The target is YebR, a bacterial free methionine-(R)-sulfoxide reductase. The site considered here is a patch of its surface where acidic loops meet the start of a helix, and the binder is a helical miniprotein of 70 residues. All structures and outcomes below are computed rather than measured, and real binding may differ.

The target sequence is: MDFQELKLKQYASLIEDEKDEIAILSNTSAFLYEILEDVNWVGFYFVKGDELVLGPFQGKTACYRIPFSRGVCGWVARNEKPIIVPNVHEFEGHIACDASSNSEIVLPIFKDGKLYAVLDIDSAEFDNFCILEQVFLGEIIEILEKKWK

The starting binder sequence is: MEELTRQAERYNREFDAAYRAGDRKGMANGLKHFSETFRAMRKAARTPEDKRQLDEARRQREEMDRLLAQ

Computed backbone of the complex, before any changes:
Amino acid sequence: MDFQELKLKQYASLIEDEKDEIAILSNTSAFLYEILEDVNWVGFYFVKGDELVLGPFQGKTACYRIPFSRGVCGWVARNEKPIIVPNVHEFEGHIACDASSNSEIVLPIFKDGKLYAVLDIDSAEFDNFCILEQVFLGEIIEILEKKWK
Amino acid sequence: MEELTRQAERYNREFDAAYRAGDRKGMANGLKHFSETFRAMRKAARTPEDKRQLDEARRQREEMDRLLAQ
Repeated sequence: MDFQELKLKQYASLIEDEKDEIAILSNTSAFLYEILEDVNWVGFYFVKGDELVLGPFQGKTACYRIPFSRGVCGWVARNEKPIIVPNVHEFEGHIACDASSNSEIVLPIFKDGKLYAVLDIDSAEFDNFCILEQVFLGEIIEILEKKWK
Repeated sequence: MEELTRQAERYNREFDAAYRAGDRKGMANGLKHFSETFRAMRKAARTPEDKRQLDEARRQREEMDRLLAQ
């Protein structure tokens, strides 16, 4: 019995019958905020033109807009790959939306083969995320993406 | 901190054994337990020696990440 496997099944069941994207992403943010260790922000940014715009989230207030040219989220928007940042203060181009953030993981979300949004997760701890979180969150995103394919 | 450091060393050895055996599921399990221990160490570390032990554990986890990502 695998904790990760159980949580994936719980997530799939949580969003199974809901159709509204904002409702789904709101509960996705809350679900991940509850189950991930030592996180202080979980949320989404939507692609609008060449910038990312704040969507549903859990945690303290955040930047409304992030240009693709800046931040860890911008890097993911340009490169369309997940990234683990052990120390955000060493990341070139970092945007300090929350001064208490010290580590971050960001993953891209696709719709119709195009970048649609990013999932952004922060921790007040350094080195909070490893490959295991990246794999798990990738699987969460696969379940989410099936809702609008 | 001393007990947590010994625990981390045990899970590092567990990961290494799984890696030598080509057992990717065992590698992931070892890394999971190591990461749990690492978080406990992060919360418990107070002295400069504790922080040196934490830095070593961080480097070990980075290597496990690299090996498991292959």

On the target, the site comprises loop residues E37, D38 and E125 to C130, followed by I131, L132 and E133 in the helix. The binder faces it with its second and third helices. Each round edits the parent sequence, meaning the best binder so far, and is judged against it.

The first round, R61S+D65V, is flagged for a large predicted loss of affinity. In the parent's third helix, both residues pack on target C130, while R61 hydrogen-bonds to the backbone of target D127 and D65 to that of I131. No reliable pose emerges for the variant, plausibly because serine is too short and valine cannot hydrogen-bond through its side chain. The parent stays.

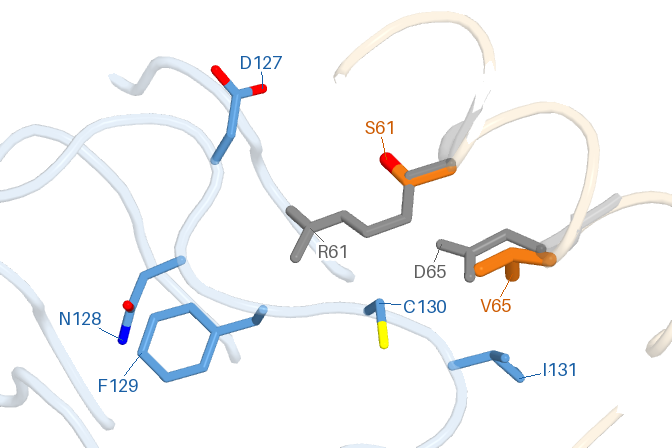
R61S+D65V laid onto the parent's pose near target D127 to I131, with old side chains gray, new ones orange and target residues blue. Each close-up shows one of several predicted models, with close polar atoms joined by dashes; the discussion ignores those that don't recur across predictions.

Next comes D65E alone, and the predicted outcome is a steep decline. Glutamate keeps the packing on target C130 and I131 and the backbone hydrogen bond, although binder L31 loses touch with C130. The contacts hardly explain so large an effect; the extra methylene may simply fit poorly. Aspartate is retained.

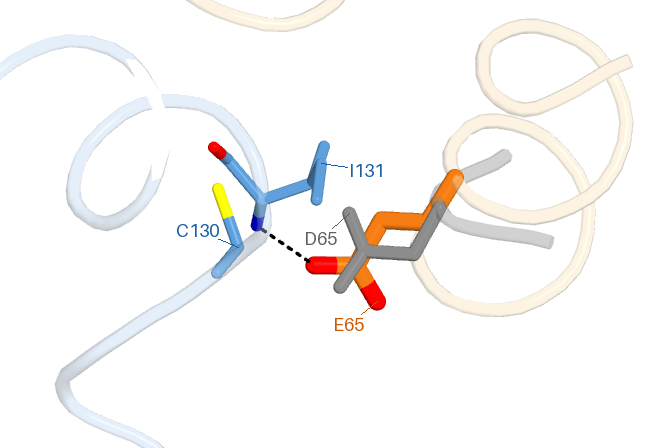
D65E beside target C130 and I131.

The predicted affinity of L31F+K32I+L68M is severely compromised. In the parent, L31 on the second helix rests on target C130 and L132, K32 grazes L132, and L68 on the third helix covers I131. The replacements are all hydrophobic, yet the variant cannot be placed with confidence and is dropped. Shape may matter here as much as hydrophobicity.

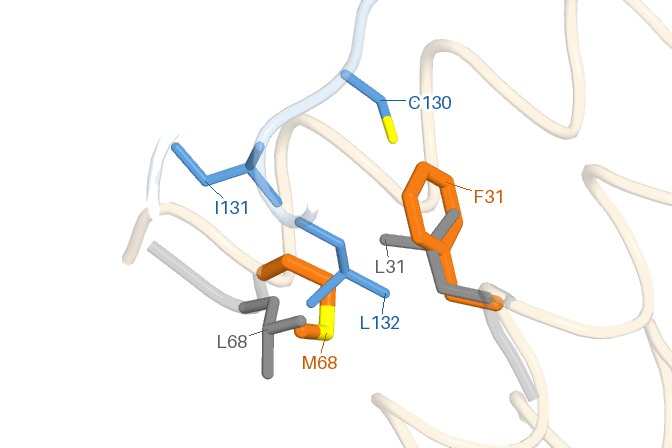
L31F and L68M near target C130, I131 and L132.

R42N, in the second helix, is predicted to improve binding. The arginine forms salt bridges with target D38 and E125 and hydrogen bonds to N128 and the backbone of F126 and D127. Asparagine keeps only the F126 bond, but binder R39 gains a hydrogen bond to target N128, and binder E62 no longer sits near the like charge of D127. A compact side chain may let its neighbors settle better. R42N enters the parent sequence.

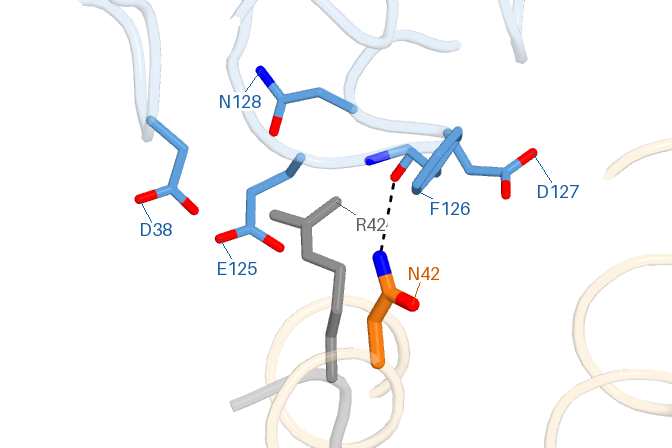
R42N among target D38 and E125 to N128.

For F38Y+R58L+D65E, the forecast is a major setback. Binder positions 38 and 58 still pack on target D127, but leucine gives up the arginine's salt bridge. E65 keeps the aspartate's contacts, while binder L31 and A69 lose theirs with target C130 and I131, respectively. D65E is costly by itself, so little can be inferred about the other edits, and none is kept.

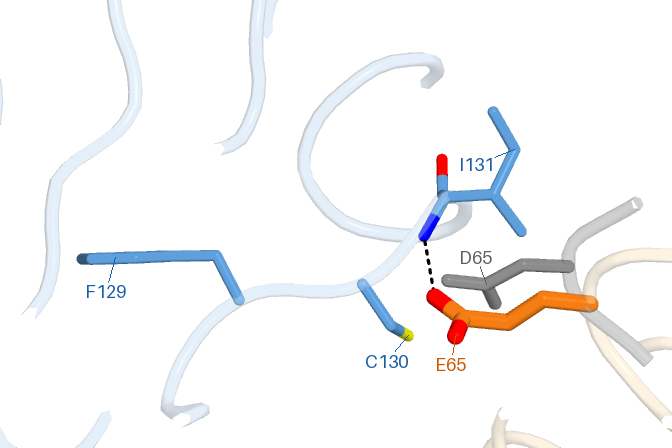
D65E near target F129, C130 and I131.

The model returns greatly impaired binding for L31P+R39K, with no dependable pose. The parent's R39 packs on target E37, hydrogen-bonds to N128 and forms a salt bridge with E133. Lysine preserves the charge but offers fewer hydrogen-bond donors, and proline may distort the second helix where L31 meets the target. Either could be responsible, and both are discarded.

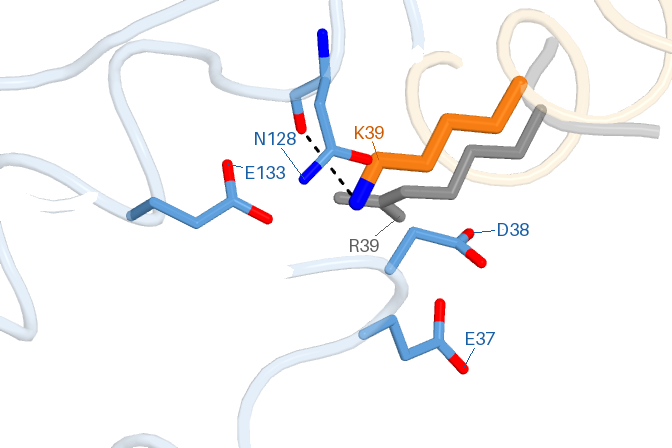
R39K amid target E37, D38, N128 and E133.

A28I+R58S registers as a possible affinity gain in the prediction. Binder position 28 only brushes target L132 before and after. Serine at 58 replaces packing and a salt bridge with a hydrogen bond to target D127; binder R39 gains a salt bridge to target D38, and binder A69 leaves I131. The charge at 58 appears dispensable, although neither edit can be credited alone. Both are carried forward.

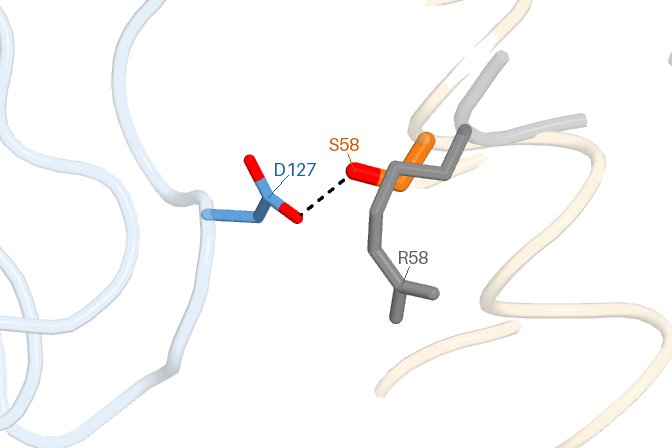
R58S beside target D127.

The binder then receives L31A+R61Q+D65L, and predicted binding falls sharply. Alanine shortens the side chain covering target C130 and L132, glutamine lacks the charge with which R61 now pairs with target D127, and leucine cannot make the D65 bond to the I131 backbone. The resulting pose is too uncertain to separate these effects, and the parent is unchanged.

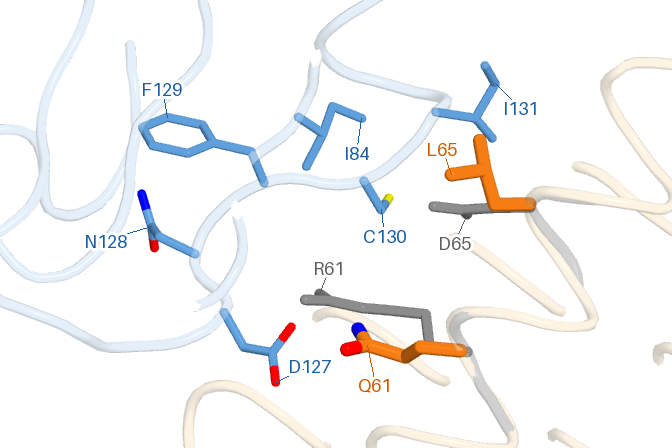
R61Q and D65L laid onto the parent's pose near target I84 and D127 to I131.

N42R+D65N falls far below the parent in expected affinity. The restored arginine regains its salt bridges with target D38 and E125, while N65 keeps the backbone bond to I131 but stops packing on it. Reversing an earlier gain probably contributes, and losing the charge at 65 may add to the cost. The variant is set aside.

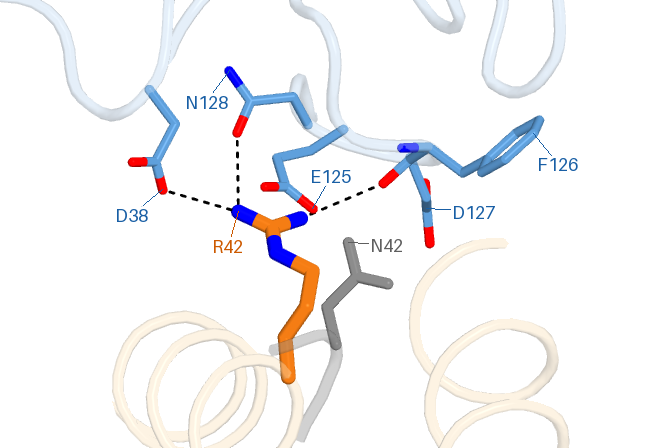
N42R among target D38 and E125 to N128.

K32A+S35H+S58I is expected to strengthen binding. Where S35 in the second helix hardly reaches target C130, histidine packs on F129, C130 and E133 and hydrogen-bonds to E133. I58 trades a hydrogen bond for packing on target D127, position 32 remains marginal, and binder R39 loses its salt bridge to target D38. A polar ring filling unused space is an attractive explanation, but it is not tested alone. All three edits join the parent sequence.

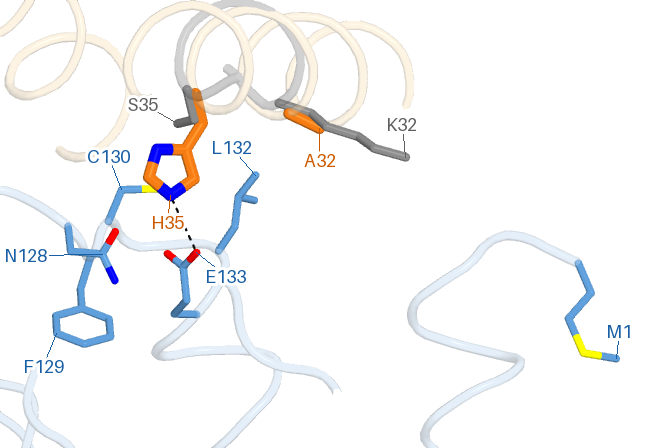
S35H and K32A near target M1, N128 to C130, L132 and E133.

In summary, K43V+L68V is a large predicted setback. Valine at 43 forfeits the salt bridge to target D38 and only skims E125, while V68 still packs on I131. The lost charge pair may matter, as may placing β-branched residues in helices. Neither edit is adopted.

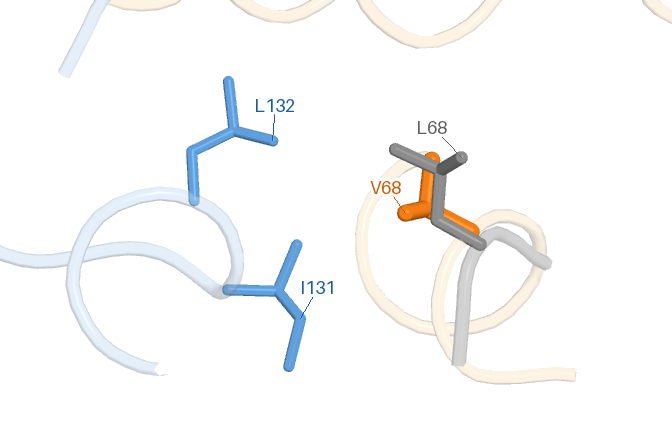
L68V beside target I131 and L132.

Modelled binding for R39Y+D65N is heavily impaired, and no credible pose is found. Tyrosine cannot reproduce the R39 salt bridge to target E133, and asparagine neutralizes the residue facing the I131 backbone. Polar interactions on both binder helices are plausibly disturbed, and the parent stands.

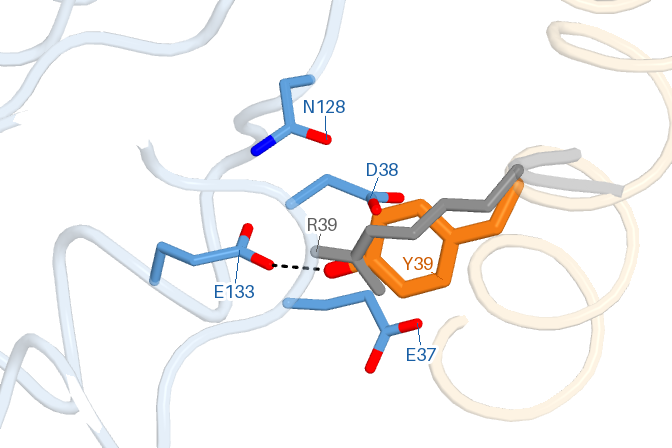
R39Y amid target E37, D38, N128 and E133.

I28V+A32Y is flagged as making little difference to predicted affinity. V28, like isoleucine, scarcely meets target L132, whereas Y32 packs on target F3 and L132, going well beyond alanine's glancing contact. Added contact at this rim seems to buy little, and the parent is retained.

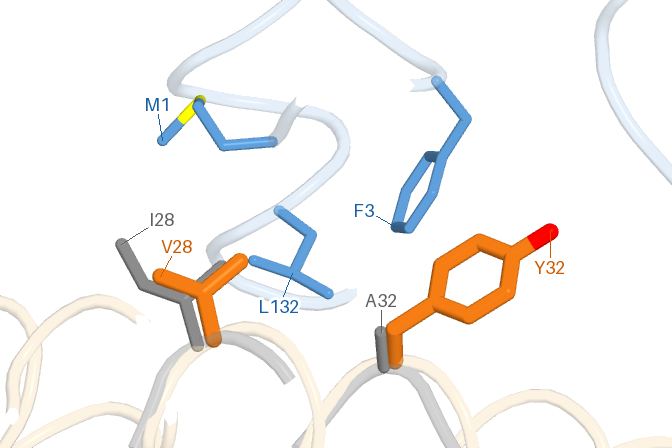
I28V+A32Y near target M1, F3 and L132.

With H35M+K43R+R61M, the computed outcome is a marked decline, and the binder's placement is unresolved. Methionine can mimic neither the H35 hydrogen bond to target E133 nor the R61 bond to the D127 backbone. K43R preserves the charge facing target D38 and looks milder, though its share is unknown. The edits are rejected.

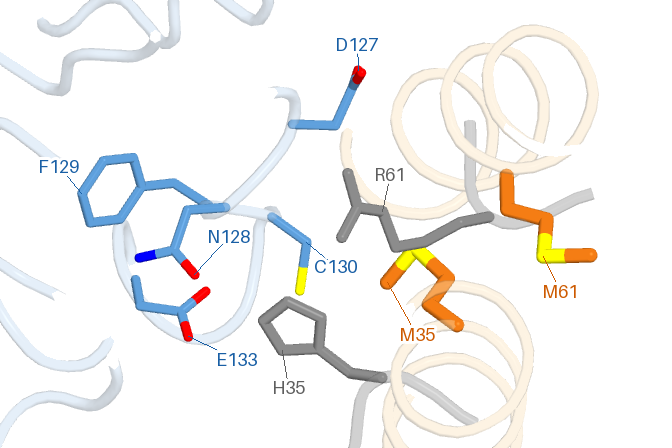
H35M and R61M laid onto the parent's pose near target D127 to C130 and E133.

Predicted affinity for R61F+D65V is badly compromised, again without a trustworthy pose. Both side chains could in principle pack on target C130, but neither can hydrogen-bond to the backbone of D127 or I131 as the parent's do. This stretch appears to need polar partners, so R61 and D65 remain.

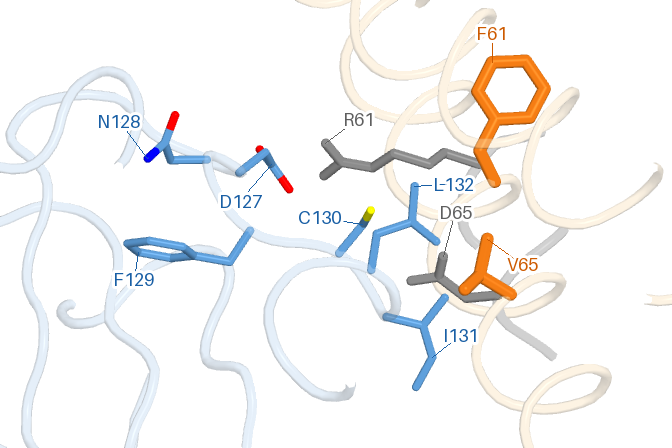
R61F+D65V laid onto the parent's pose near target D127 to L132.

L31F+R39N+L68V is predicted to weaken binding greatly. F31 extends the leucine's contact from target L132 to C130 and I131, and V68 stays on I131. N39 hydrogen-bonds to target E37, which binder K43 also picks up, but abandons N128 and E133. Binder H35 and I58 lose their packing on target F129 and D127, respectively. The new contacts apparently do not compensate, and the variant is not kept.

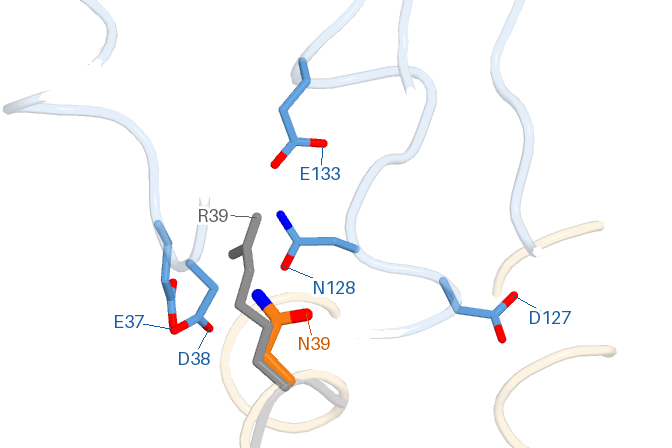
R39N near target E37, D38, D127, N128 and E133.

The computed verdict on F38M+D65E is a setback. Methionine largely withdraws from target D127, on which the phenylalanine packs, while E65 keeps the contacts of D65. Binder R61 gains a salt bridge to D127, but binder H35 loses target F129 and E133. The result agrees with the earlier cost of D65E without isolating F38M, and the parent holds.

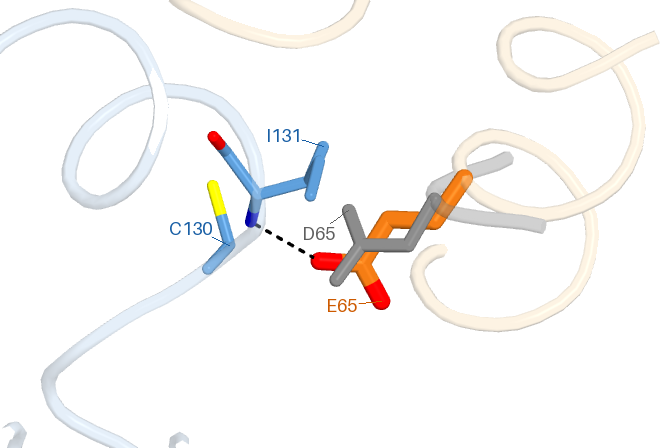
D65E beside target C130 and I131.

For L31Y+D65E, the model gives strongly impaired binding. Y31 spreads from target L132 onto C130 and I131 and hydrogen-bonds to the I131 backbone, while E65 loses that bond and its C130 contact. Binder R61 again pairs with target D127, and binder H35 again loses F129 and E133. The tyrosine may compete with position 65 for the same spot. Neither edit is kept.

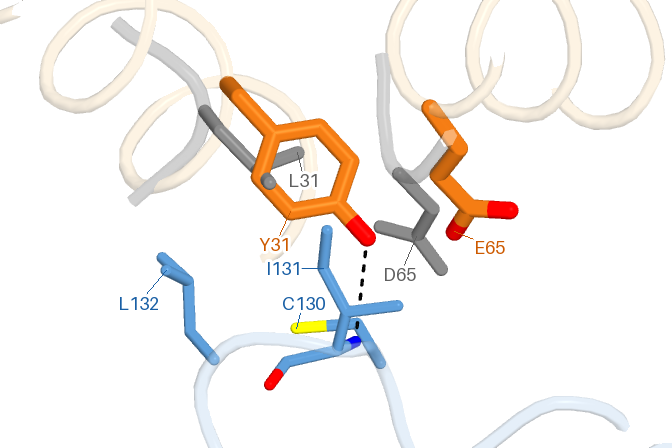
L31Y+D65E near target C130, I131 and L132.

The best design is therefore the parent from the tenth round, which differs from the start by A28I+K32A+S35H+R42N+R58I. It has a confidently modelled interface and is predicted to bind far better than the starting binder.

Its sequence is: MEELTRQAERYNREFDAAYRAGDRKGMINGLAHFHETFRAMNKAARTPEDKRQLDEAIRQREEMDRLLAQ

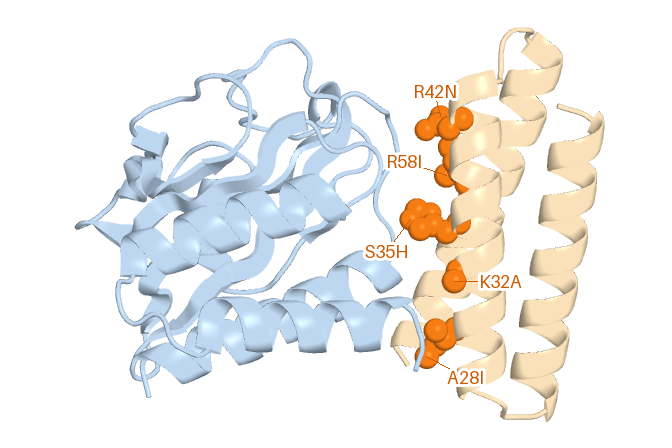
The final complex, with the target pale blue, the binder pale orange and side chains that differ from the start as orange spheres.

Against this target, the predictions favor a binder that hydrogen-bonds to the exposed backbone from F126 to I131 and packs around it. The clearest preferences, each from a single edit, are aspartate over glutamate at binder position 65, facing the I131 backbone, and compact asparagine over arginine at 42, facing that of F126. Evidence from combined edits favors arginine at 61 for the target's D127 backbone, arginine at 39 for N128 and E133, lysine at 43 for D38, and histidine at 35 for F129, C130 and E133. Hydrophobic packing comes from binder L31 on target L132, L68 on I131, and F38 and I58 on D127, while positions 28 and 32 seem tolerant.

The predictions argue against designs that put hydrophobic residues at 61 and 65, remove the arginine at 39, or replace the leucines at 31 and 68, although these changes are only tested alongside others. They also caution against adding contacts for their own sake, since neither salt bridges from position 42 nor extra aromatic packing at the rim yields a better predicted binder.